Side-chain choices for a minibinder against a HEPN domain-containing protein

How can a small helical protein cover a surface that is partly oily and partly charged? The site on this HEPN domain-containing protein is mostly helical, with aliphatic and aromatic side chains lying among arginines, lysines and glutamates. Burying nonpolar surface is generally favorable, but taking water away from a charge has a cost, and a binder has to balance the two.

Target sequence: METAEALLRAGRYPYVVFMCHLSLEKALKGLYRARLGKVPPRTHNLIFLLKAIGIKPEPGADMVLATLTQAQPATRYPDTLVDLQSSYTQAAAEELLARSREVLEWIRRQF

Starting minibinder, 69 residues: DYEDRMLDRLDPVFNKFSELSVKAFAGKISSKENTAPTQAIAIVFKASQESDPAKDEEFLSSMEKVFGL

Modelled complex:
């Protein structure tokens, strides 16, 4: 069955989580390559990548990174996604997008 | 270089996704506009299942095509 359709039926917040996480993951892997000159590890763990690079984000940024890392398992189960949709609103998704934008900009400044 | 170009390519993709997602949340997205976010979700989900940097070009190119970038 189509996983993307399940995410759409459960609401828009779960795919915002996927996009924010993936964007930050790719940005951090790019920074890893730039600073360490090595192929980045095959991981989805944003905190692990930060530690491997040896940088510490601003306090607000590490909260966003922890939130995204913890939310990934919940977004893969349709019943959990329905509950998340009821609990996570348009305002929460807009905030996550805005905070993730700020973290991407912070990562750019680290190059 | 590749790392700098990664962020340069990722920024407009993220901004476009964010713009359309906010419009969709507000119920202001047309049927035509909704096609791109639907396709983007499939691409993002597939990419989230893979942790292979060799797939970055495929991801970026696919997203750029979906958003007309």
């Amino acid at each position: 069955m189509e996983t993307a359709e399940a995410l759409l039926r459960a609401g828009r917040y779960p795919y915002v989580v996927f996009m924010c996480h993936l964007s930050l993951e790719k940005a951090l892997k790019g920074l890893y390559r730039a600073r360490l000159g090595k192929v980045p590890p095959r991981t989805h763990n944003l905190i692990f990548l930060l530690k491997a690079i040896g940088i510490k984000p601003e306090p607000g940024a590490d909260m966003v990174l922890a939130t995204l890392t913890q939310a990934q398992p919940a977004t893969r189960y349709p019943d959990t996604l329905v509950d998340l949709q009821s609990s996570y609103t348009q305002a929460a998704a807009e905030e996550l997008l805005a905070r993730s934008r700020e973290v991407l900009e912070w990562i750019r400044r680290q190059f | 270089d590749y790392e700098d170009r990664m962020l340069d390519r990722l920024d407009p993709v993220f901004n476009k996704f964010s713009e359309l997602s906010v419009k969709a949340f507000a119920g202001k997205i047309s049927s035509k506009e909704n096609t791109a976010p639907t396709q983007a979700i499939a691409i993002v989900f597939k990419a989230s299942q893979e942790s292979d940097p060799a797939k970055d070009e495929e991801f970026l190119s696919s997203m750029e095509k979906v958003f007309g970038l």

All structures and binding outcomes here are computed, and none is measured. Each design is made from the running best, initially the starting minibinder, and compared with it. Substitutions are always in the binder.

1. What happens with F17→M in the binder's first helix? Prediction: Affinity is expected to decrease. F17 rests against target M19, whereas the methionine variant cannot be placed reliably on the target. A flexible chain may be a poor stand-in for a broad, rigid ring, though there are no new contacts to confirm this.

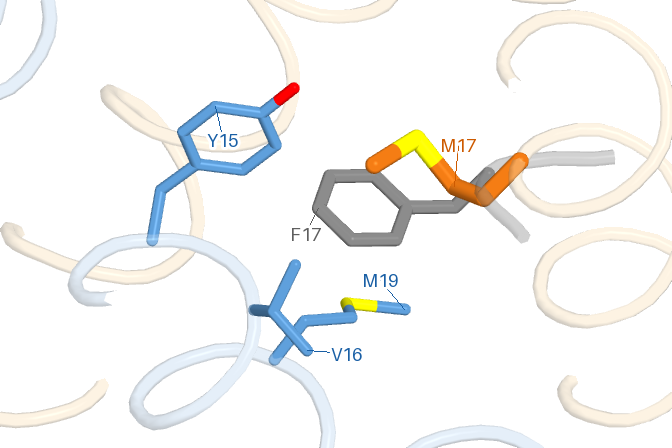
F17→M overlaid on the earlier design's pose, with the old side chain gray, the new one orange and target Y15, V16 and M19 blue. These views use one predicted model apiece and draw its polar contacts as dashes; a bond that most other predictions lack is treated as absent in the text.

2. How does S18→R, one position along, fare? Prediction: Modelled affinity decreases. The small serine lies against target L97, and with arginine no dependable binding arrangement emerges. One plausible reading is that a long, charged side chain is hard to accommodate beside that leucine.

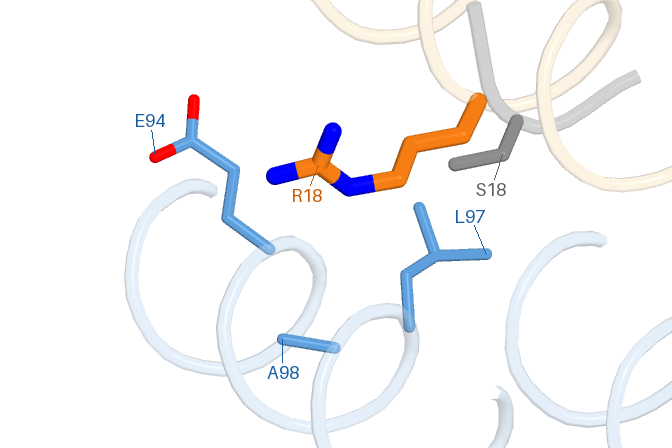
S18→R beside target E94, L97 and A98.

3. In the third helix, what is the effect of D56→N? Prediction: The result is a decrease in computed affinity. D56 forms a salt bridge with target K26, while the variant's position on the target is uncertain. Asparagine has nearly the shape of aspartate but is neutral, which suggests that the charge matters here.

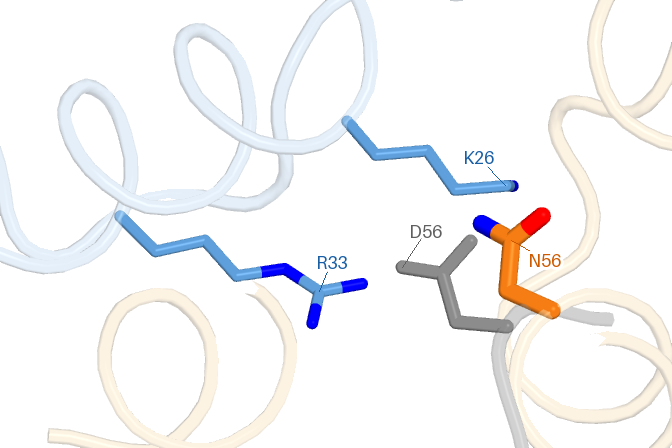
D56→N superimposed on the earlier pose, with target K26 and R33.

4. What follows from combining L10→A and F25→R in the first helix? Prediction: Expected affinity decreases. L10 sits against target S23 and A27, and F25 against target R12, V16, Q90 and A93. The variant yields no trustworthy complex. Alanine removes nonpolar bulk and arginine puts a charge in place of a ring, so either or both could be responsible.

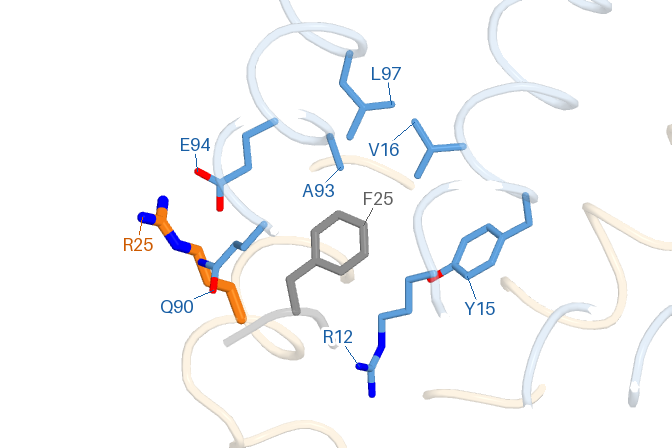
F25→R laid onto the earlier pose, among target residues including R12, V16, Q90 and A93.

5. How does L7→N, early in the first helix, compare? Prediction: Modelled affinity decreases, and the starting design remains the running best. L7 contacts target A27, R108 and F111, with a backbone hydrogen bond to that arginine. The variant's contacts cannot be assigned with confidence, but a polar amide probably suits this largely nonpolar niche less well than leucine.

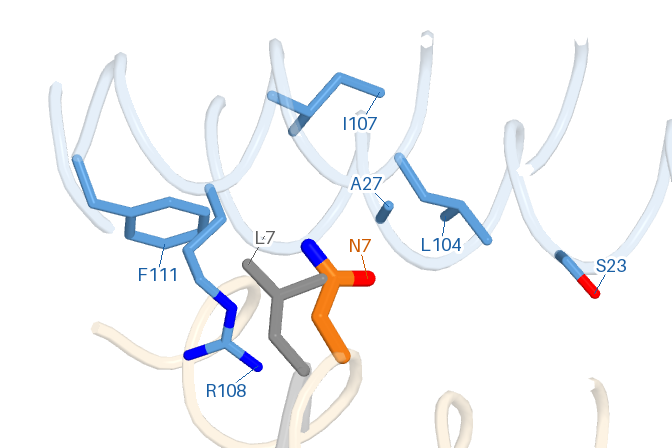
L7→N overlaid on the earlier pose, near target A27, I107, R108 and F111.

6. What does P37→L do in the second helix? Prediction: Computed affinity increases greatly, and this design becomes the running best. P37 has no consistent target contact, and L37 only grazes target L8 and Y15, so direct contacts hardly explain the gain. Proline lacks the backbone NH used in helical hydrogen bonding, and leucine may let the helix adopt a shape that fits the target better.

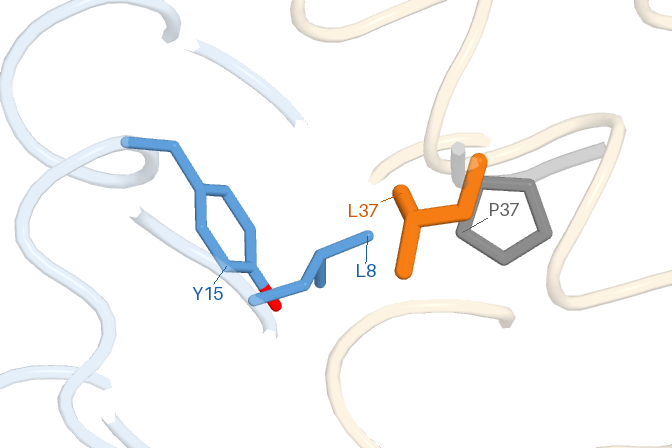
P37→L with target L8 and Y15.

7. With L37 carried forward, what comes of V13→A in the first helix? Prediction: Expected affinity is essentially unchanged, and the substitution is not kept. Valine and alanine both just brush target M19. Elsewhere, binder Y2 gains contact with target R33 while binder L7 loses target I107. Position 13 seems too peripheral for this trimming to matter.

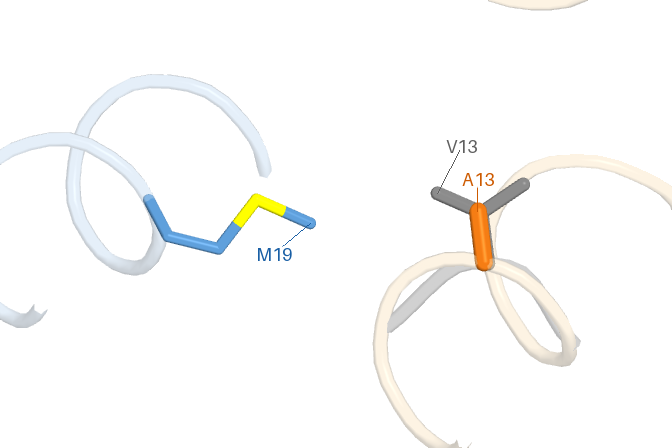
V13→A next to target M19.

8. What is the outcome of D4→L, near the start of the first helix? Prediction: Modelled affinity stays about level, so the running best stands. D4 has no stable partner, whereas leucine lies against target R108 and F111, and binder E3 gains target G30. Losses may offset these gains: binder L7 gives up target I107 and its backbone hydrogen bond to target R108, and binder D52 loses a salt bridge to target R42.

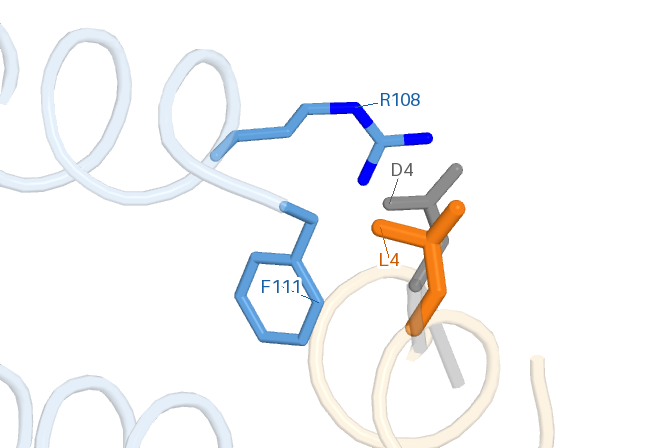
D4→L with target R108 and F111.

9. How does the design respond to M63→Y in the third helix? Prediction: A large decrease in computed affinity follows. M63 nestles against target M19, and the tyrosine variant has no reliable bound structure. Methionine can bend to fit a tight space, so a rigid ring with a polar hydroxyl may crowd this spot or disturb the binder's own packing.

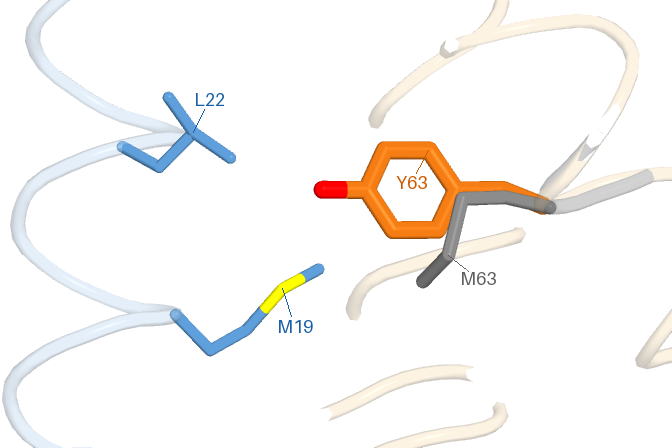
M63→Y superimposed on the earlier pose, with target M19 and L22.

10. What does D56→W bring in the same helix? Prediction: Affinity is predicted to decrease. Tryptophan spreads over target K26, K29 and G30, but the salt bridge to that first lysine is gone. Binder E3 gains target G30, while binder M6 and L7 lose target K26 and I107, respectively. Wider contact apparently does not make up for the charge pair.

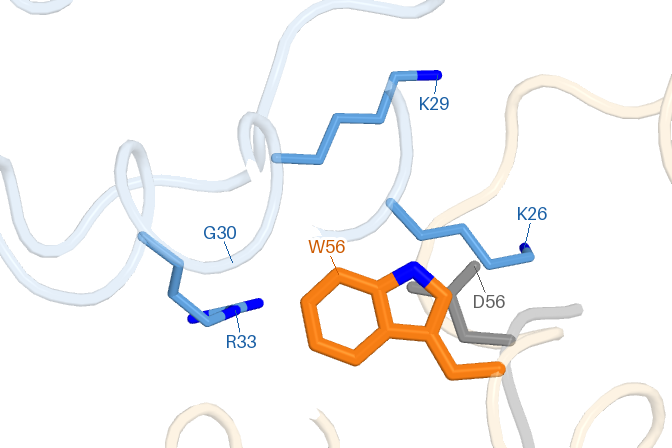
D56→W with target K26, K29, G30 and R33.

11. Where does F25→M, late in the first helix, leave the design? Prediction: Expected affinity hardly moves, and F25 stays. In the running best, the ring touches target Y13, Q90, A93, E94 and L97. Methionine keeps these neighbors except for the leucine, suggesting that a sizeable nonpolar side chain can serve here without being aromatic.

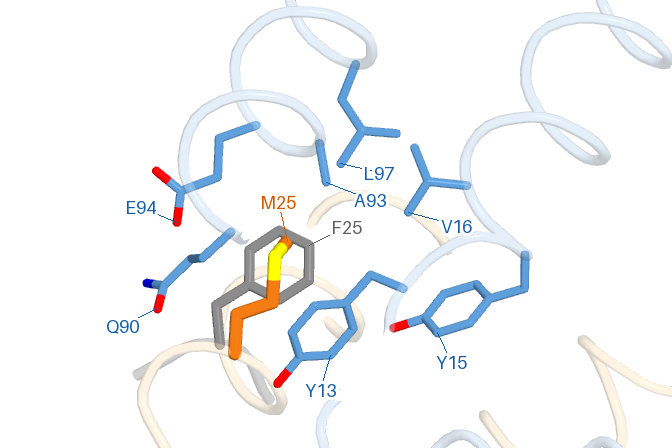
F25→M among target residues including Y13, Q90, A93, E94 and L97.

12. What if V44→A in the second helix accompanies S51→D in the following loop? Prediction: Together they decrease modelled affinity. Alanine retains target F18 and M19 but loses target L22, as does binder A47. S51 touches target R42 and has a backbone hydrogen bond to target K29. Aspartate forms a salt bridge with that lysine and engages target R42, T43 and H44, but sits near the like charge of target E25. Lost packing or repulsion could be the cause, and first-helix contacts shift too, so neither substitution can be singled out.

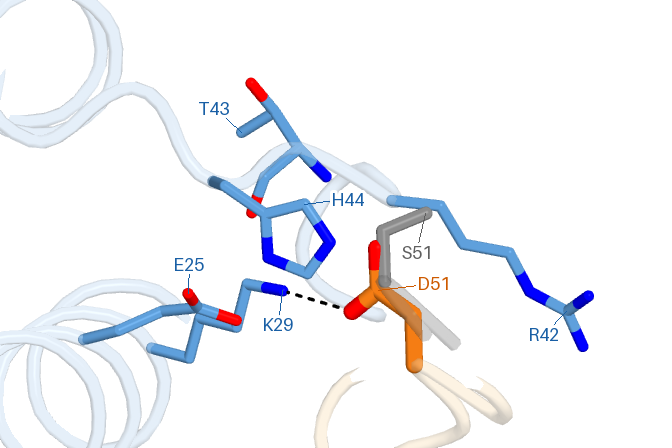
S51→D with target E25, K29, R42, T43 and H44.

13. How does D56→H perform? Prediction: Computed affinity decreases. Histidine touches target K26 and hydrogen-bonds to it in place of the salt bridge. Among other shifts, binder I41 loses target A4 and L8, while binder F59 gains target M19. Asparagine, tryptophan and histidine all lack aspartate's negative charge, which is the simplest explanation for their shared result.

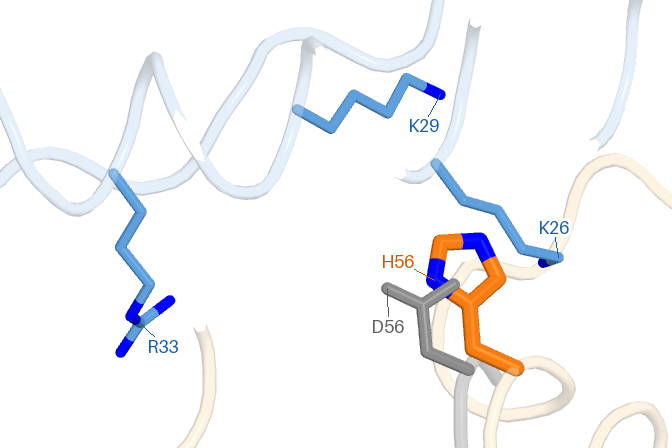
D56→H with target K26, K29 and R33.

14. What results from D1→S at the binder's N terminus together with D4→L? Prediction: Modelled affinity increases, and both substitutions enter the running best. Neither residue at position 1 holds a target contact. Binder L4 again adds packing against target R108 and F111, and binder E3 gains target G30, while binder M6 and L7 lose target K26 and I107. Since D4→L alone is neutral in design 8, D1→S appears to contribute, by itself or in combination. The losses of a backbone hydrogen bond and a salt bridge seen there do not recur, but the contacts do not show how serine acts.

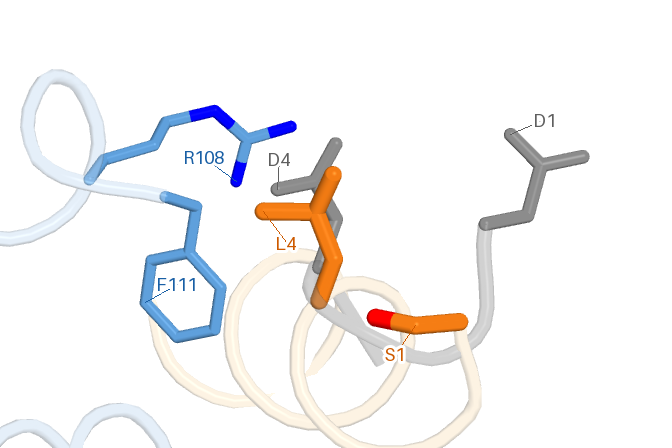
D4→L and D1→S, shown with target R108 and F111.

15. On this background, what do A26→S in the first helix and F45→L in the second do? Prediction: Expected affinity is much the same, and neither is retained. Alanine and serine both only skim target Q90. F45 lies against target Y15 and F18, and leucine keeps just the latter. A smaller nonpolar residue seems adequate, at least in this pairing.

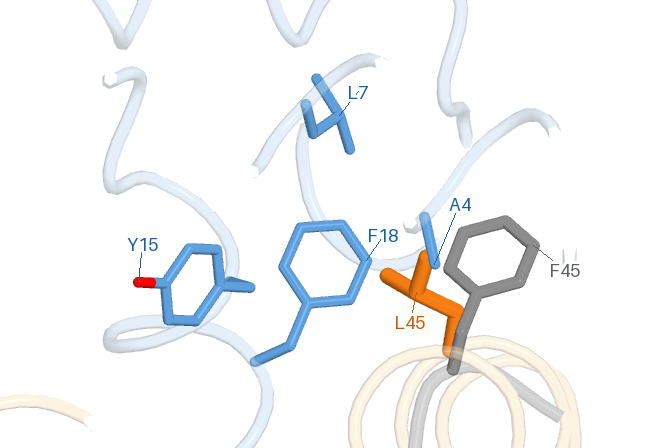
F45→L with target A4, L7, Y15 and F18.

16. What about E50→H, in the loop after the second helix? Prediction: There is no appreciable change in computed affinity, so E50 remains. Both side chains make only glancing contact with target E25 and H44, which may be why the swap matters little. Binder S48 gains contact with target F18 without evident benefit.

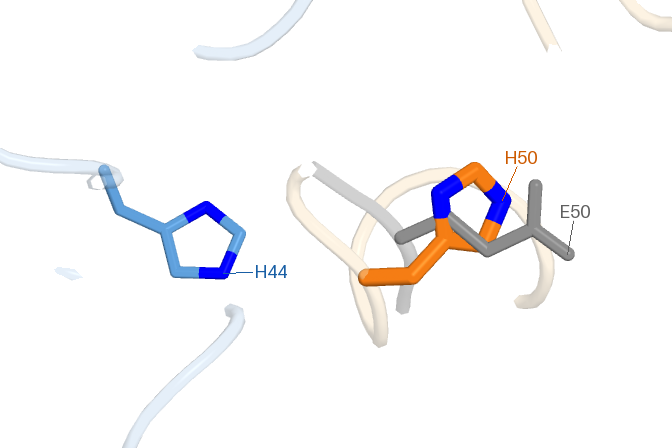
E50→H near target H44.

17. How does I41→E in the second helix turn out? Prediction: Affinity is predicted to increase, making this the running best. Isoleucine leans on target Y15. Glutamate preserves that contact and adds a salt bridge to target R12. Binder A24 now also touches that arginine, binder N34 hydrogen-bonds to it, and binder M6 regains target K26. Glutamate probably suits this mixed patch because its methylene groups can lie along the ring while its carboxylate reaches the positive charge.

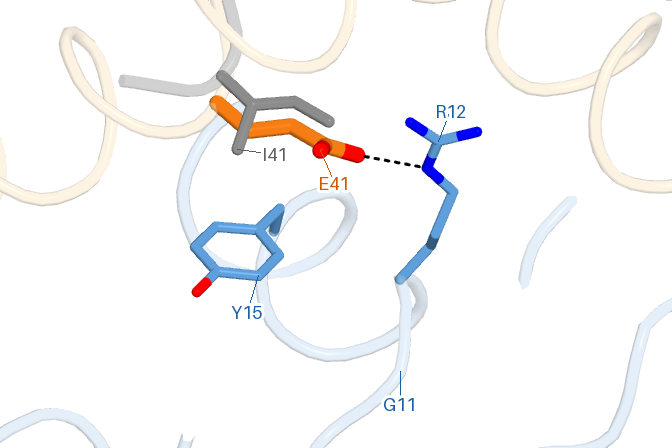
I41→E with target G11, R12 and Y15.

18. What is the joint effect of D11→I in the first helix and S48→A in the second? Prediction: Modelled affinity holds about steady, and neither is adopted. Isoleucine trades a salt bridge with target R108 for packing against it, and removes a like charge near target E105, effects that may cancel. Position 48 keeps its backbone hydrogen bond to target R76, which evidently needs no serine hydroxyl. Contacts elsewhere are both gained and lost.

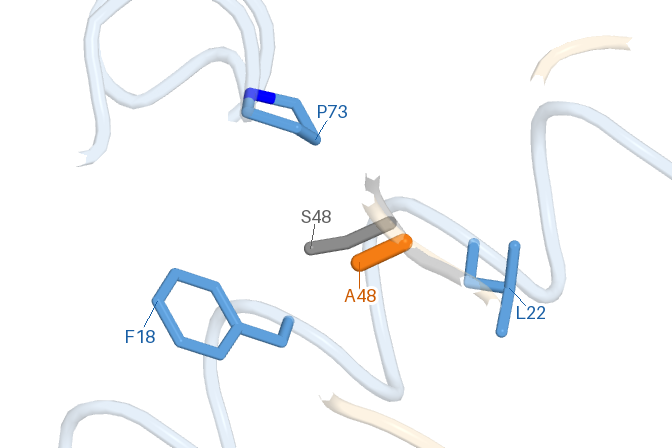
S48→A with target F18, L22 and P73.

The best design overall is design 17, carrying D1→S, D4→L, P37→L and I41→E. Its predicted affinity is far higher than that of the start, and its interface is modelled with confidence.

Final sequence: SYELRMLDRLDPVFNKFSELSVKAFAGKISSKENTALTQAEAIVFKASQESDPAKDEEFLSSMEKVFGL

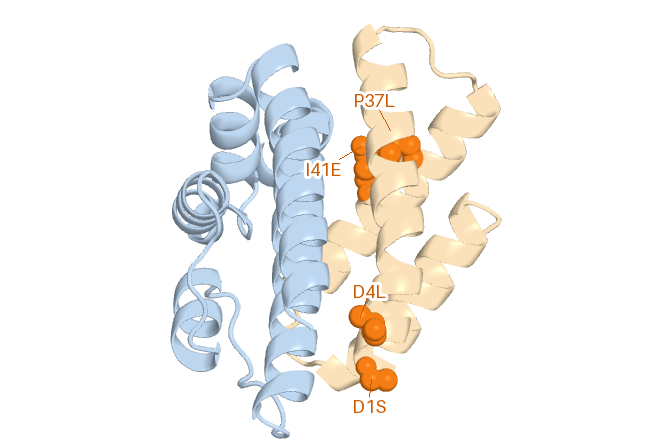
The whole final complex, with the target pale blue, the binder pale orange and the side chains that differ from the start as orange spheres.

What, then, does this target want from a binder? The predictions favor a nonpolar center. Binder F14, F17, V44, F59 and M63 gather around target M19, with F14 also reaching target L97 and L104. Phenylalanine is preferred to methionine at binder position 17, and methionine strongly to tyrosine at 63. The roles of binder F14 and F59 are inferred from contacts alone, and V44 is changed only in a pair. Farther out, binder L4 and L7 cover target R108 and F111, while binder position 25 accepts either phenylalanine or methionine.

Around that center, the predictions favor acidic side chains that meet the target's basic ones: binder D56 with target K26, and binder E41 with target R12. Binder D8 and D11 also pair with target R108, although D11 appears replaceable. The largest predicted gain comes from leucine in place of proline at binder position 37, probably through its effect on the helix.

The choices to avoid in the binder are that proline, asparagine at 7, arginine at 18, tyrosine at 63 and loss of the negative charge at 56. Touching more of the target does not by itself raise predicted affinity, so each side chain is best chosen for the space, charge and backbone shape of its position.